Mutational analysis of a nanobody designed against the probable Fe(2+)-trafficking protein of Stutzerimonas stutzeri

Target, the probable Fe(2+)-trafficking protein: MTRTVNCRKYNQELPGLERPPFPGQKGEDIYNNISRQAWDDWQKHQTMLINERRLNMMNAEDRKFLQGEMDKFFSGEDYAKAEGYVPPSE

Starting nanobody (VHH), numbered sequentially along the chain: QVQLQESGGGLVQPGGSLRLSCAASGFDIGYYWMYWVRQAPEKGLEWVSTILPYGGQPYYKDSVKGRFTVSRDNAKNTLYLQMNSLKPEDAAQYYCARIDTFDVDHDEIEYRGQGTQVTVSS

Backbone model:
Amino acid sequence: MTRTVNCRKYNQELPGLERPPFPGQKGEDIYNNISRQAWDDWQKHQTMLINERRLNMMNAEDRKFLQGEMDKFFSGEDYAKAEGYVPPSE
Amino acid sequence: QVQLQESGGGLVQPGGSLRLSCAASGFDIGYYWMYWVRQAPEKGLEWVSTILPYGGQPYYKDSVKGRFTVSRDNAKNTLYLQMNSLKPEDAAQYYCARIDTFDVDHDEIEYRGQGTQVTVSS
């Protein structure tokens, strides 16, 4: 049976994760409030961020950046787009 | 109790291959960011590769990209590093590690094993 959550990102009841994606308060928050679809979408976005910005995962500042972006992504508010969009120059 | 044990190191010729293993106990590696790091004599720890939890995307230091492959077997609770086209600069003590990805106050390895030595010589 697939458990569901009231997904904070998509504002509807959707299939959830089978277990927290990592330990601690943030992992429990995602388990209880974020759908599998939203988690998968974040994984794609996170990958693009890491590659585009050449983040060092041993570096605390780079982990802090990703944590902030994850929080924005799951809040339903604006977040950094993967391509770092540059408007057309005139 | 959290434990990590690396194995599979050895002596190899330049251009050769090795596969490192990291057996984990006391936690489920599928829930954590898992790392390969290395340390050559008189140098600090150097990041090599990371694999993410839950659906696991790998990331690599540029100098090993295309030559090294990190993977995870959740059923065996084991992390792997396949190293191909080895170069003398890859010689080091290799460690697998678990780092608390959301501890933004500390740049420290939470858990690592004793390491396994990789030596590359002609």
């Amino acid at each position: 049976m697939t458990r569901t959550v009231n997904c904070r990102k998509y504002n509807q009841e959707l299939p959830g994760l089978e277990r927290p994606p990592f330990p601690g308060q943030k992992g429990e928050d995602i388990y209880n409030n974020i759908s599998r679809q939203a988690w998968d979408d974040w994984q794609k976005h996170q990958t693009m961020l890491i590659n585009e910005r050449r983040l060092n995962m041993m570096n605390a500042e780079d982990r802090k950046f990703l944590q902030g972006e994850m929080d924005k992504f799951f809040s339903g508010e604006d977040y950094a787009k993967a391509e770092g969009y540059v408007p057309p120059s005139e | 109790q959290v434990q990590l044990q690396e194995s599979g190191g050895g002596l190899v010729q330049p251009g050769g291959s090795l596969r490192l293993s990291c057996a984990a106990s006391g936690f489920d590696i599928g829930y954590y960011w898992m790392y390969w790091v290395r340390q050559a004599p008189e140098k600090g720890l150097e990041w090599v590769s990371t694999i993410l939890p839950y659906g696991g995307q790998p990331y690599y230091k540029d100098s090993v990209k295309g030559r090294f492959t990190v993977s995870r077997d959740n059923a065996k609770n084991t992390l792997y590093l396949q190293m191909n086209s080895l170069k003398p600069e890859d010689a080091a003590q290799y460690y697998c590690a678990r780092i608390d990805t959301f501890d933004v106050d500390h740049d420290e390895i939470e858990y690592r094993g004793q390491g396994t030595q990789v030596t590359v010589s002609s």

All structures and outcomes described here were computed predictions, and binding was never measured.

(1) D103Y, in CDR3, was evaluated, and the predicted verdict was neutral. The backbone of binder D103 had been hydrogen-bonded to target R63, whereas the tyrosine found no stable partner. Binder H106 also lost its backbone bond to that arginine. Among other shifts, binder Y31 gained contact with target P23 and binder W33 with target L66, which may have offset the losses. The starting design remained the parent.

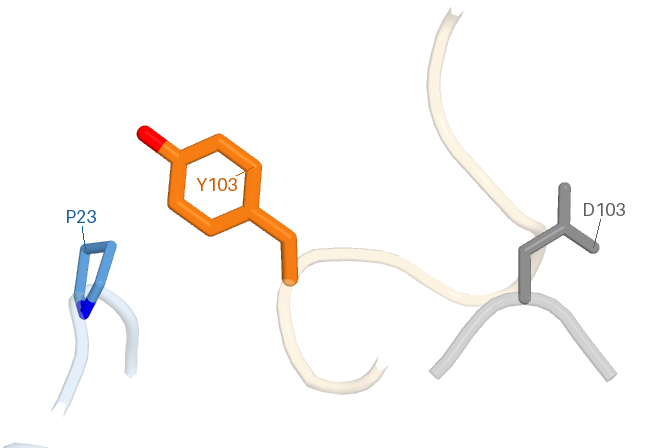
Close-up of D103Y with target P23, the parent laid onto the variant's pose, showing the old side chain in gray, the new one in orange and target residues in blue. Throughout, dashed lines are the polar contacts of just the one model drawn; the description keeps to bonds found in a majority of the models.

(2) Relative to the parent, F102W in CDR3 was predicted to give an equivalent binder. The phenylalanine had rested against target F22, K26, Q67 and M70, and the tryptophan lay against the same residues. This patch appeared to have room for a larger aromatic ring but to offer it nothing further. The mutation was not kept.

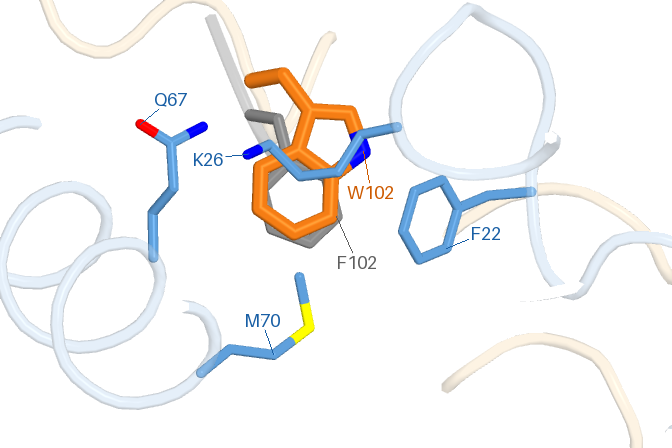
F102W with target F22, K26, Q67 and M70.

(3) The computed binding call for T101I, also in CDR3, was no appreciable change. Threonine had only grazed target R63, while the more hydrophobic isoleucine settled against it. Binder Y54 gained contact with target R19, but binder D28 lost its salt bridge to that residue, and binder W33 and F102 parted from target Q46 and M70, respectively. Closer local packing thus brought no net benefit, and the parent was retained.

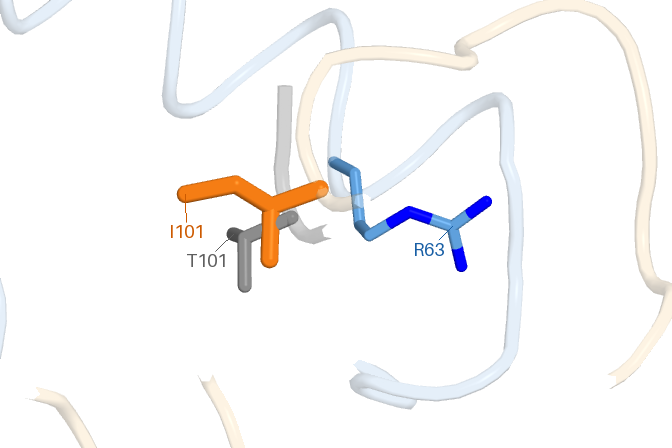
T101I beside target R63.

(4) The F102E variant roughly matched the parent in predicted binding. Glutamate kept none of the ring's contacts with target F22, K26, Q67 and M70, and the neighbouring binder D103 lost its backbone hydrogen bond to target R63. That so drastic a change was tolerated suggested that the aromatic packing contributed little in this parent, although the contacts did not reveal why. Phenylalanine stayed in place.

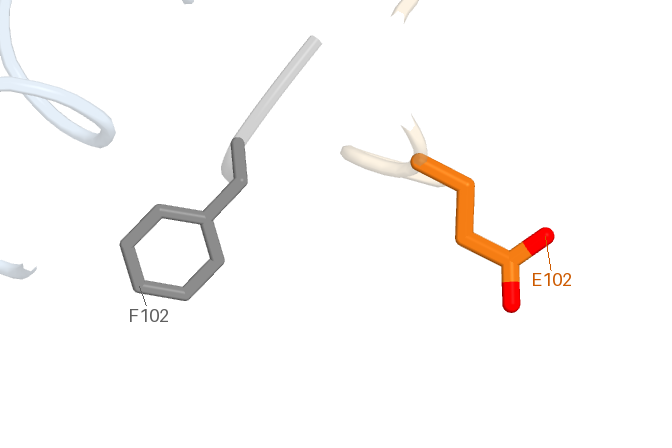
F102E, with the parent laid onto the variant's pose and no target residue near enough to be drawn.

(5) In comparison to the parent, the variant carrying W33L in CDR1 showed a loss of predicted affinity. The tryptophan had lain against target Q46 and M57. With leucine, the complex could not be modelled reliably, so no new contacts could be assigned. The smaller aliphatic side chain may have failed to cover the surface spanned by the indole. The mutation was discarded.

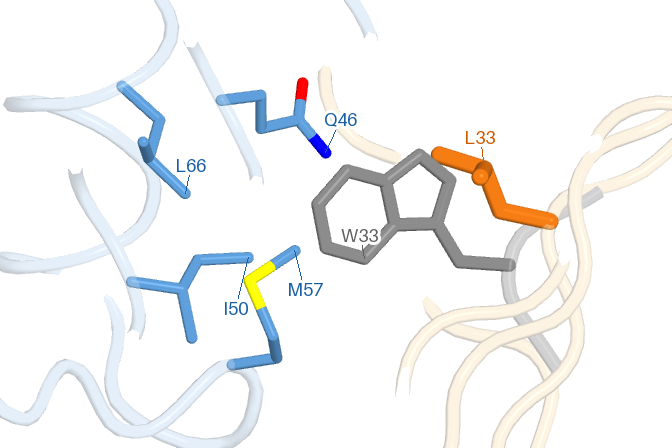
W33L with target Q46, I50, M57 and L66.

(6) Predicted affinity for Y54R, in CDR2, was compromised. The tyrosine ring had contacted target L17 and P21, nonpolar residues in a loop, and the arginine variant yielded no dependable binding mode. A flexible cation was plausibly a poor substitute for a ring on this surface, particularly near the positive charge of target R19. The parent was unchanged.

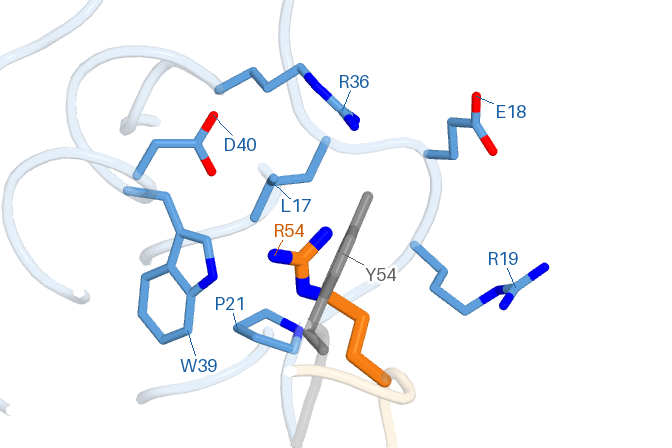
Y54R with target residues including L17, R19, P21 and W39.

(7) F102I was evaluated, with a neutral verdict on predicted binding. Although hydrophobic, isoleucine made no lasting contact with the patch that the phenylalanine had covered. Binder D103 lost its backbone bond to target R63 and binder W33 left target Q46, while binder Y54 reached target R19. As with glutamate, the starting design seemed indifferent to losing this ring. The mutation was not carried forward.

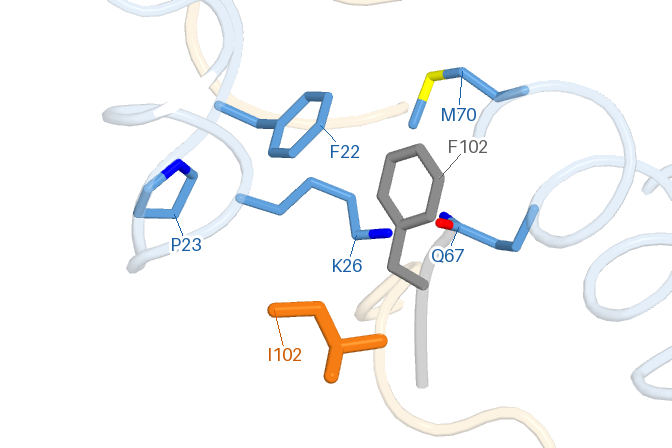
F102I with target F22, P23, K26, Q67 and M70.

(8) Relative to the parent, G55N in CDR2 was predicted to give a far better binder. Glycine had made no stable contact, whereas asparagine formed hydrogen bonds to W39 and D40 on a target helix. Its short amide can both donate and accept such bonds, and probably gave CDR2 a new anchor. Binder G30 also gained a backbone hydrogen bond to target R19, and binder W47 and P53 met target N56 and F22, respectively. The salt bridge from binder D28 to target R19 and the contact of binder W33 with target Q46 were lost. The G55N variant became the parent.

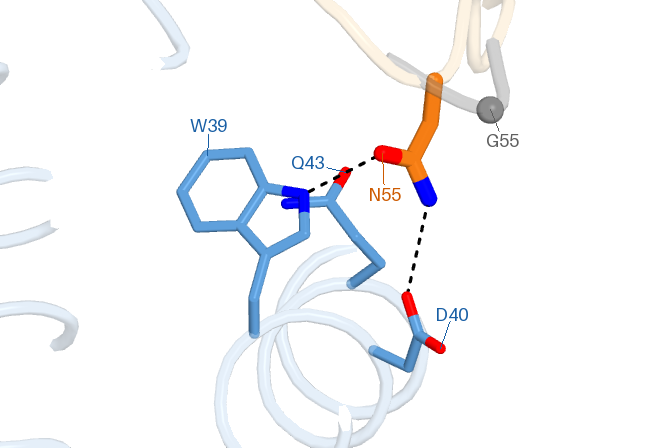
G55N with target W39, D40 and Q43.

(9) The computed binding call for T101Q was essentially no change. In the new parent, binder T101 leaned on target R63 and made a backbone hydrogen bond to target Q67. The longer glutamine only brushed target F22, R63 and Q67. Binder Y54 lost a hydrogen bond to target E18, while binder Y31 and I99 gained contact with target F22 and M58, respectively, perhaps in compensation. The mutation was not kept.

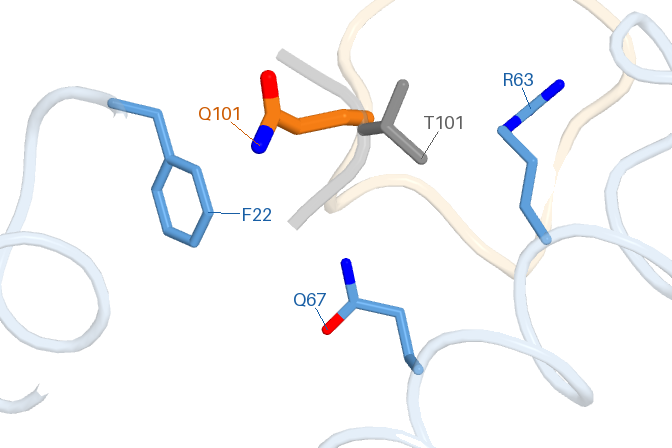
T101Q with target F22, R63 and Q67.

(10) The F102L variant underperformed the parent in predicted binding. Phenylalanine had covered target F22, K26 and Q67, of which leucine retained only a glancing contact with Q67. The framework salt bridge between binder D62 and target R54 also disappeared, although binder Y31 gained contact with target F22. Because glutamate and isoleucine had been tolerated before G55N, the ring may have mattered more once CDR2 was anchored, but an effect peculiar to leucine could not be excluded. F102 was retained.

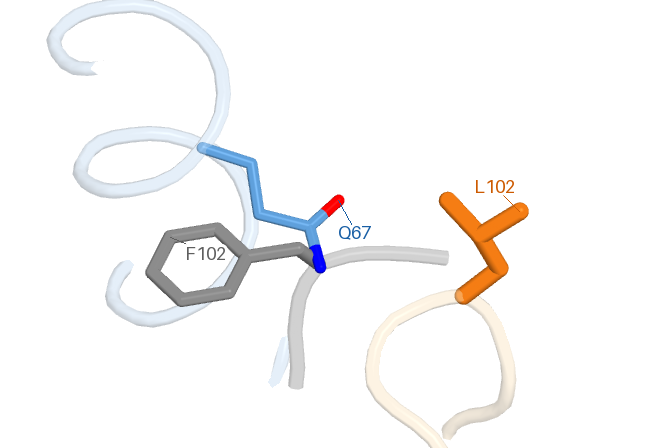
F102L with target Q67, the parent laid onto the variant's pose.

(11) In comparison to the parent, the variant carrying L52T in CDR2 showed a gain in predicted affinity. Both leucine and threonine merely skimmed target Q43 and Q46, so direct contacts did not explain the result. Elsewhere, binder W33 gained packing against target Q46 and L66, and binder Y31 against target F22. The smaller, more polar threonine may have let these CDR1 aromatics settle more closely. L52T was carried forward with G55N.

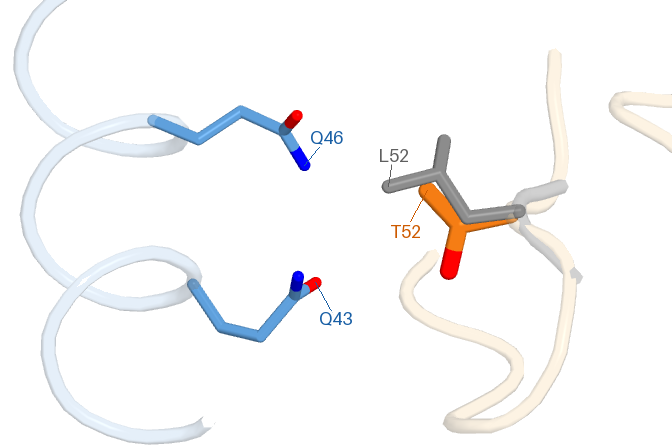
L52T with target Q43 and Q46.

(12) Predicted affinity for T101H was improved. Histidine lay against target R63, as threonine had. Binder W33 exchanged target Q46, M57 and L66 for target F22, and binder Y59 gained contact with target M57. A flat imidazole can stack against an arginine in a way that isoleucine and glutamine, both neutral in earlier parents, cannot readily match. The benefit could equally have come from the rearrangement nearby. T101H joined L52T and G55N in the parent.

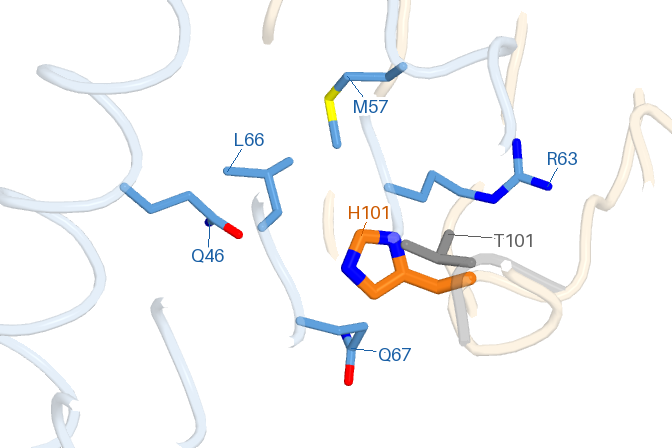
T101H with target Q46, M57, R63, L66 and Q67.

(13) H101E was evaluated, and the verdict was a loss of predicted binding. Glutamate still rested against target R63, but no salt bridge appeared despite their opposite charges. Binder L45 lost contact with target M58, and binder Y59 with target M57. The position seemed to reward the shape of histidine more than a complementary charge, possibly because a carboxylate is costly to remove from water when left unpaired. Histidine was kept.

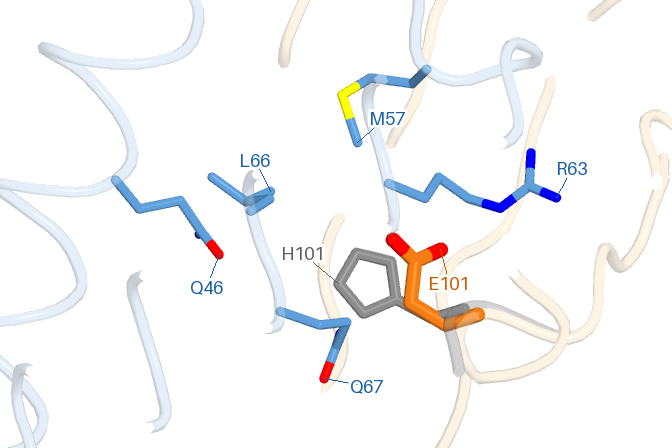
H101E with target Q46, M57, R63, L66 and Q67.

(14) Relative to the parent, N55W was predicted to give a far poorer binder. Asparagine had hydrogen-bonded to target W39 and touched target Q43. Tryptophan instead spread over target L17, R19, P21 and W39, the surface used by binder Y54, which lost its own contact with W39. Binder G30 lost its backbone bond to target R19, and binder Y32 left target P23. The bulky indole probably crowded its neighbours, at a cost that a new hydrogen bond from binder Y59 to target Q43 did not repay. The variant was discarded.

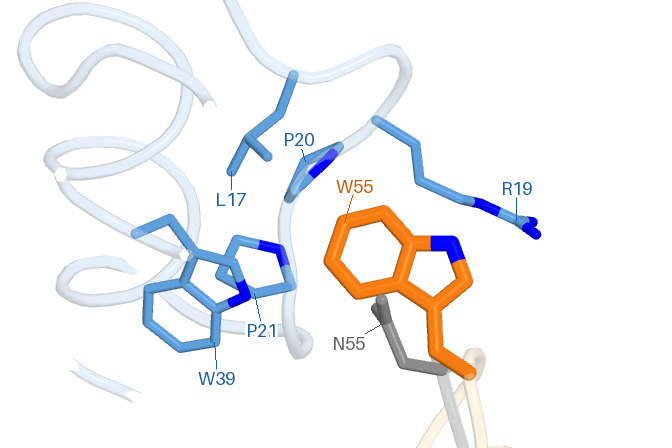
N55W with target L17, R19, P20, P21 and W39, the parent laid onto the variant's pose.

(15) The computed binding call for Y54R, now made in the parent carrying L52T, G55N and T101H, was a large loss. Here the tyrosine had nestled among target L17, R19, P21 and W39 and hydrogen-bonded to both the backbone and side chain of target E18. Arginine held no persistent contact. The hydrogen bonds from binder G30 to target R19 and from binder N55 to target W39 were lost too, as was the contact of binder Y31 with target P23. This agreed with variant 6 and suggested that the tyrosine supported the surrounding interface. The parent was retained.

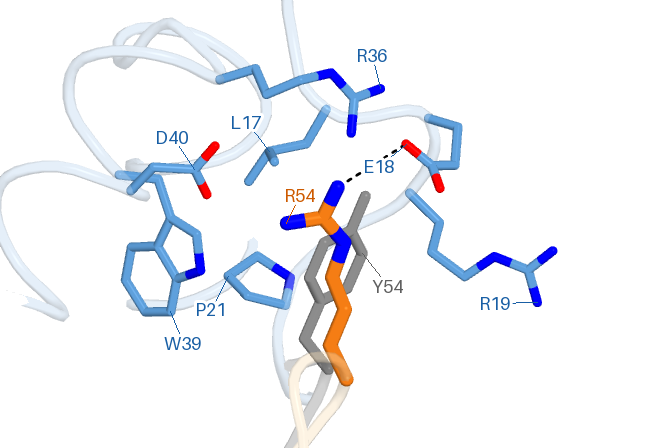
Y54R with target L17, E18, R19, P21, R36, W39 and D40.

(16) The N55F variant fell short of the parent in predicted binding. Phenylalanine lay along target R36, W39, D40 and Q43, but could not reproduce the asparagine's hydrogen bond to W39. Binder Y54 again lost contact with target W39. Both aromatic replacements at position 55 therefore touched more of the target yet fared worse, implying that a compact polar group mattered more than added surface. Asparagine was kept.

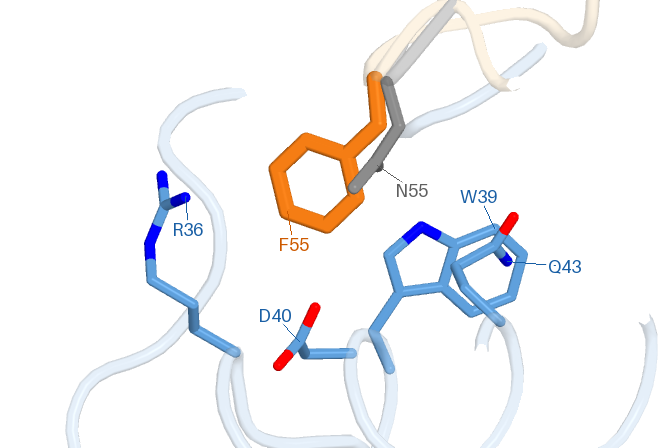
N55F with target R36, W39, D40 and Q43.

(17) Predicted affinity for Y54G was severely compromised. Removing the side chain eliminated the tyrosine's packing and its hydrogen bonds to target E18, leaving only a faint contact with target P21. Binder N55 parted from target W39 and Q43, and binder G30 lost its backbone bond to target R19. Since glycine and arginine did similar damage, the absence of the phenol ring was a likelier common cause than charge. The mutation was not adopted.

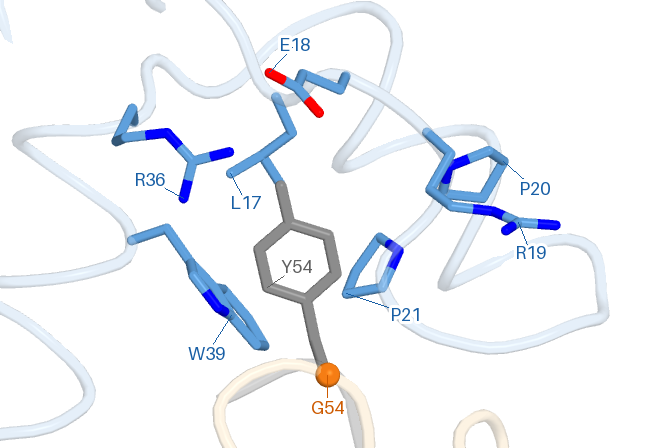
Y54G with target residues including L17, E18, R19, P21 and W39.

The best design overall carried L52T, G55N and T101H. It was predicted to bind far better than the starting nanobody, and its interface was modelled with confidence.

Final sequence: QVQLQESGGGLVQPGGSLRLSCAASGFDIGYYWMYWVRQAPEKGLEWVSTITPYNGQPYYKDSVKGRFTVSRDNAKNTLYLQMNSLKPEDAAQYYCARIDHFDVDHDEIEYRGQGTQVTVSS

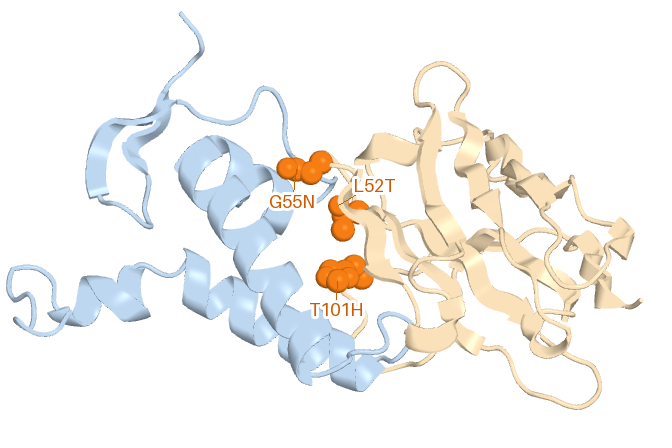
The whole final complex, with the target in pale blue, the binder in pale orange and the side chains introduced by L52T, G55N and T101H as orange spheres.

Above all, the predictions favored a CDR2 anchored between the target loop from L17 to P21 and the helix bearing target W39. Binder position 54 called for tyrosine, which combined aromatic packing with hydrogen bonds to target E18. Position 55 did best with asparagine, a compact polar residue able to bond to target W39. At position 52, threonine was preferred to leucine, apparently for indirect reasons.

In CDR3, the predictions favored histidine at binder position 101, against target R63. An aromatic ring at position 102 covered target F22, K26 and Q67, although a cost for removing it appeared only with leucine after G55N, and enlarging it had brought no benefit. In CDR1, tryptophan was preferred to leucine at position 33. The final model also placed binder Y31 and Y32 against target P23, surrounded target M57 and M58 with hydrophobic and aromatic binder residues including Y35, V37, L45, W47 and Y59, and paired binder D62 with target R54. These supporting positions were not mutated, so their individual importance remained untested.

The predictions disfavored arginine or glycine at binder position 54, bulky aromatics at 55, and glutamate in place of histidine at 101. Neither a larger contact surface nor an opposite charge was sufficient in itself, and the favored side chains were those that fitted their site while leaving binder Y54 and N55 engaged.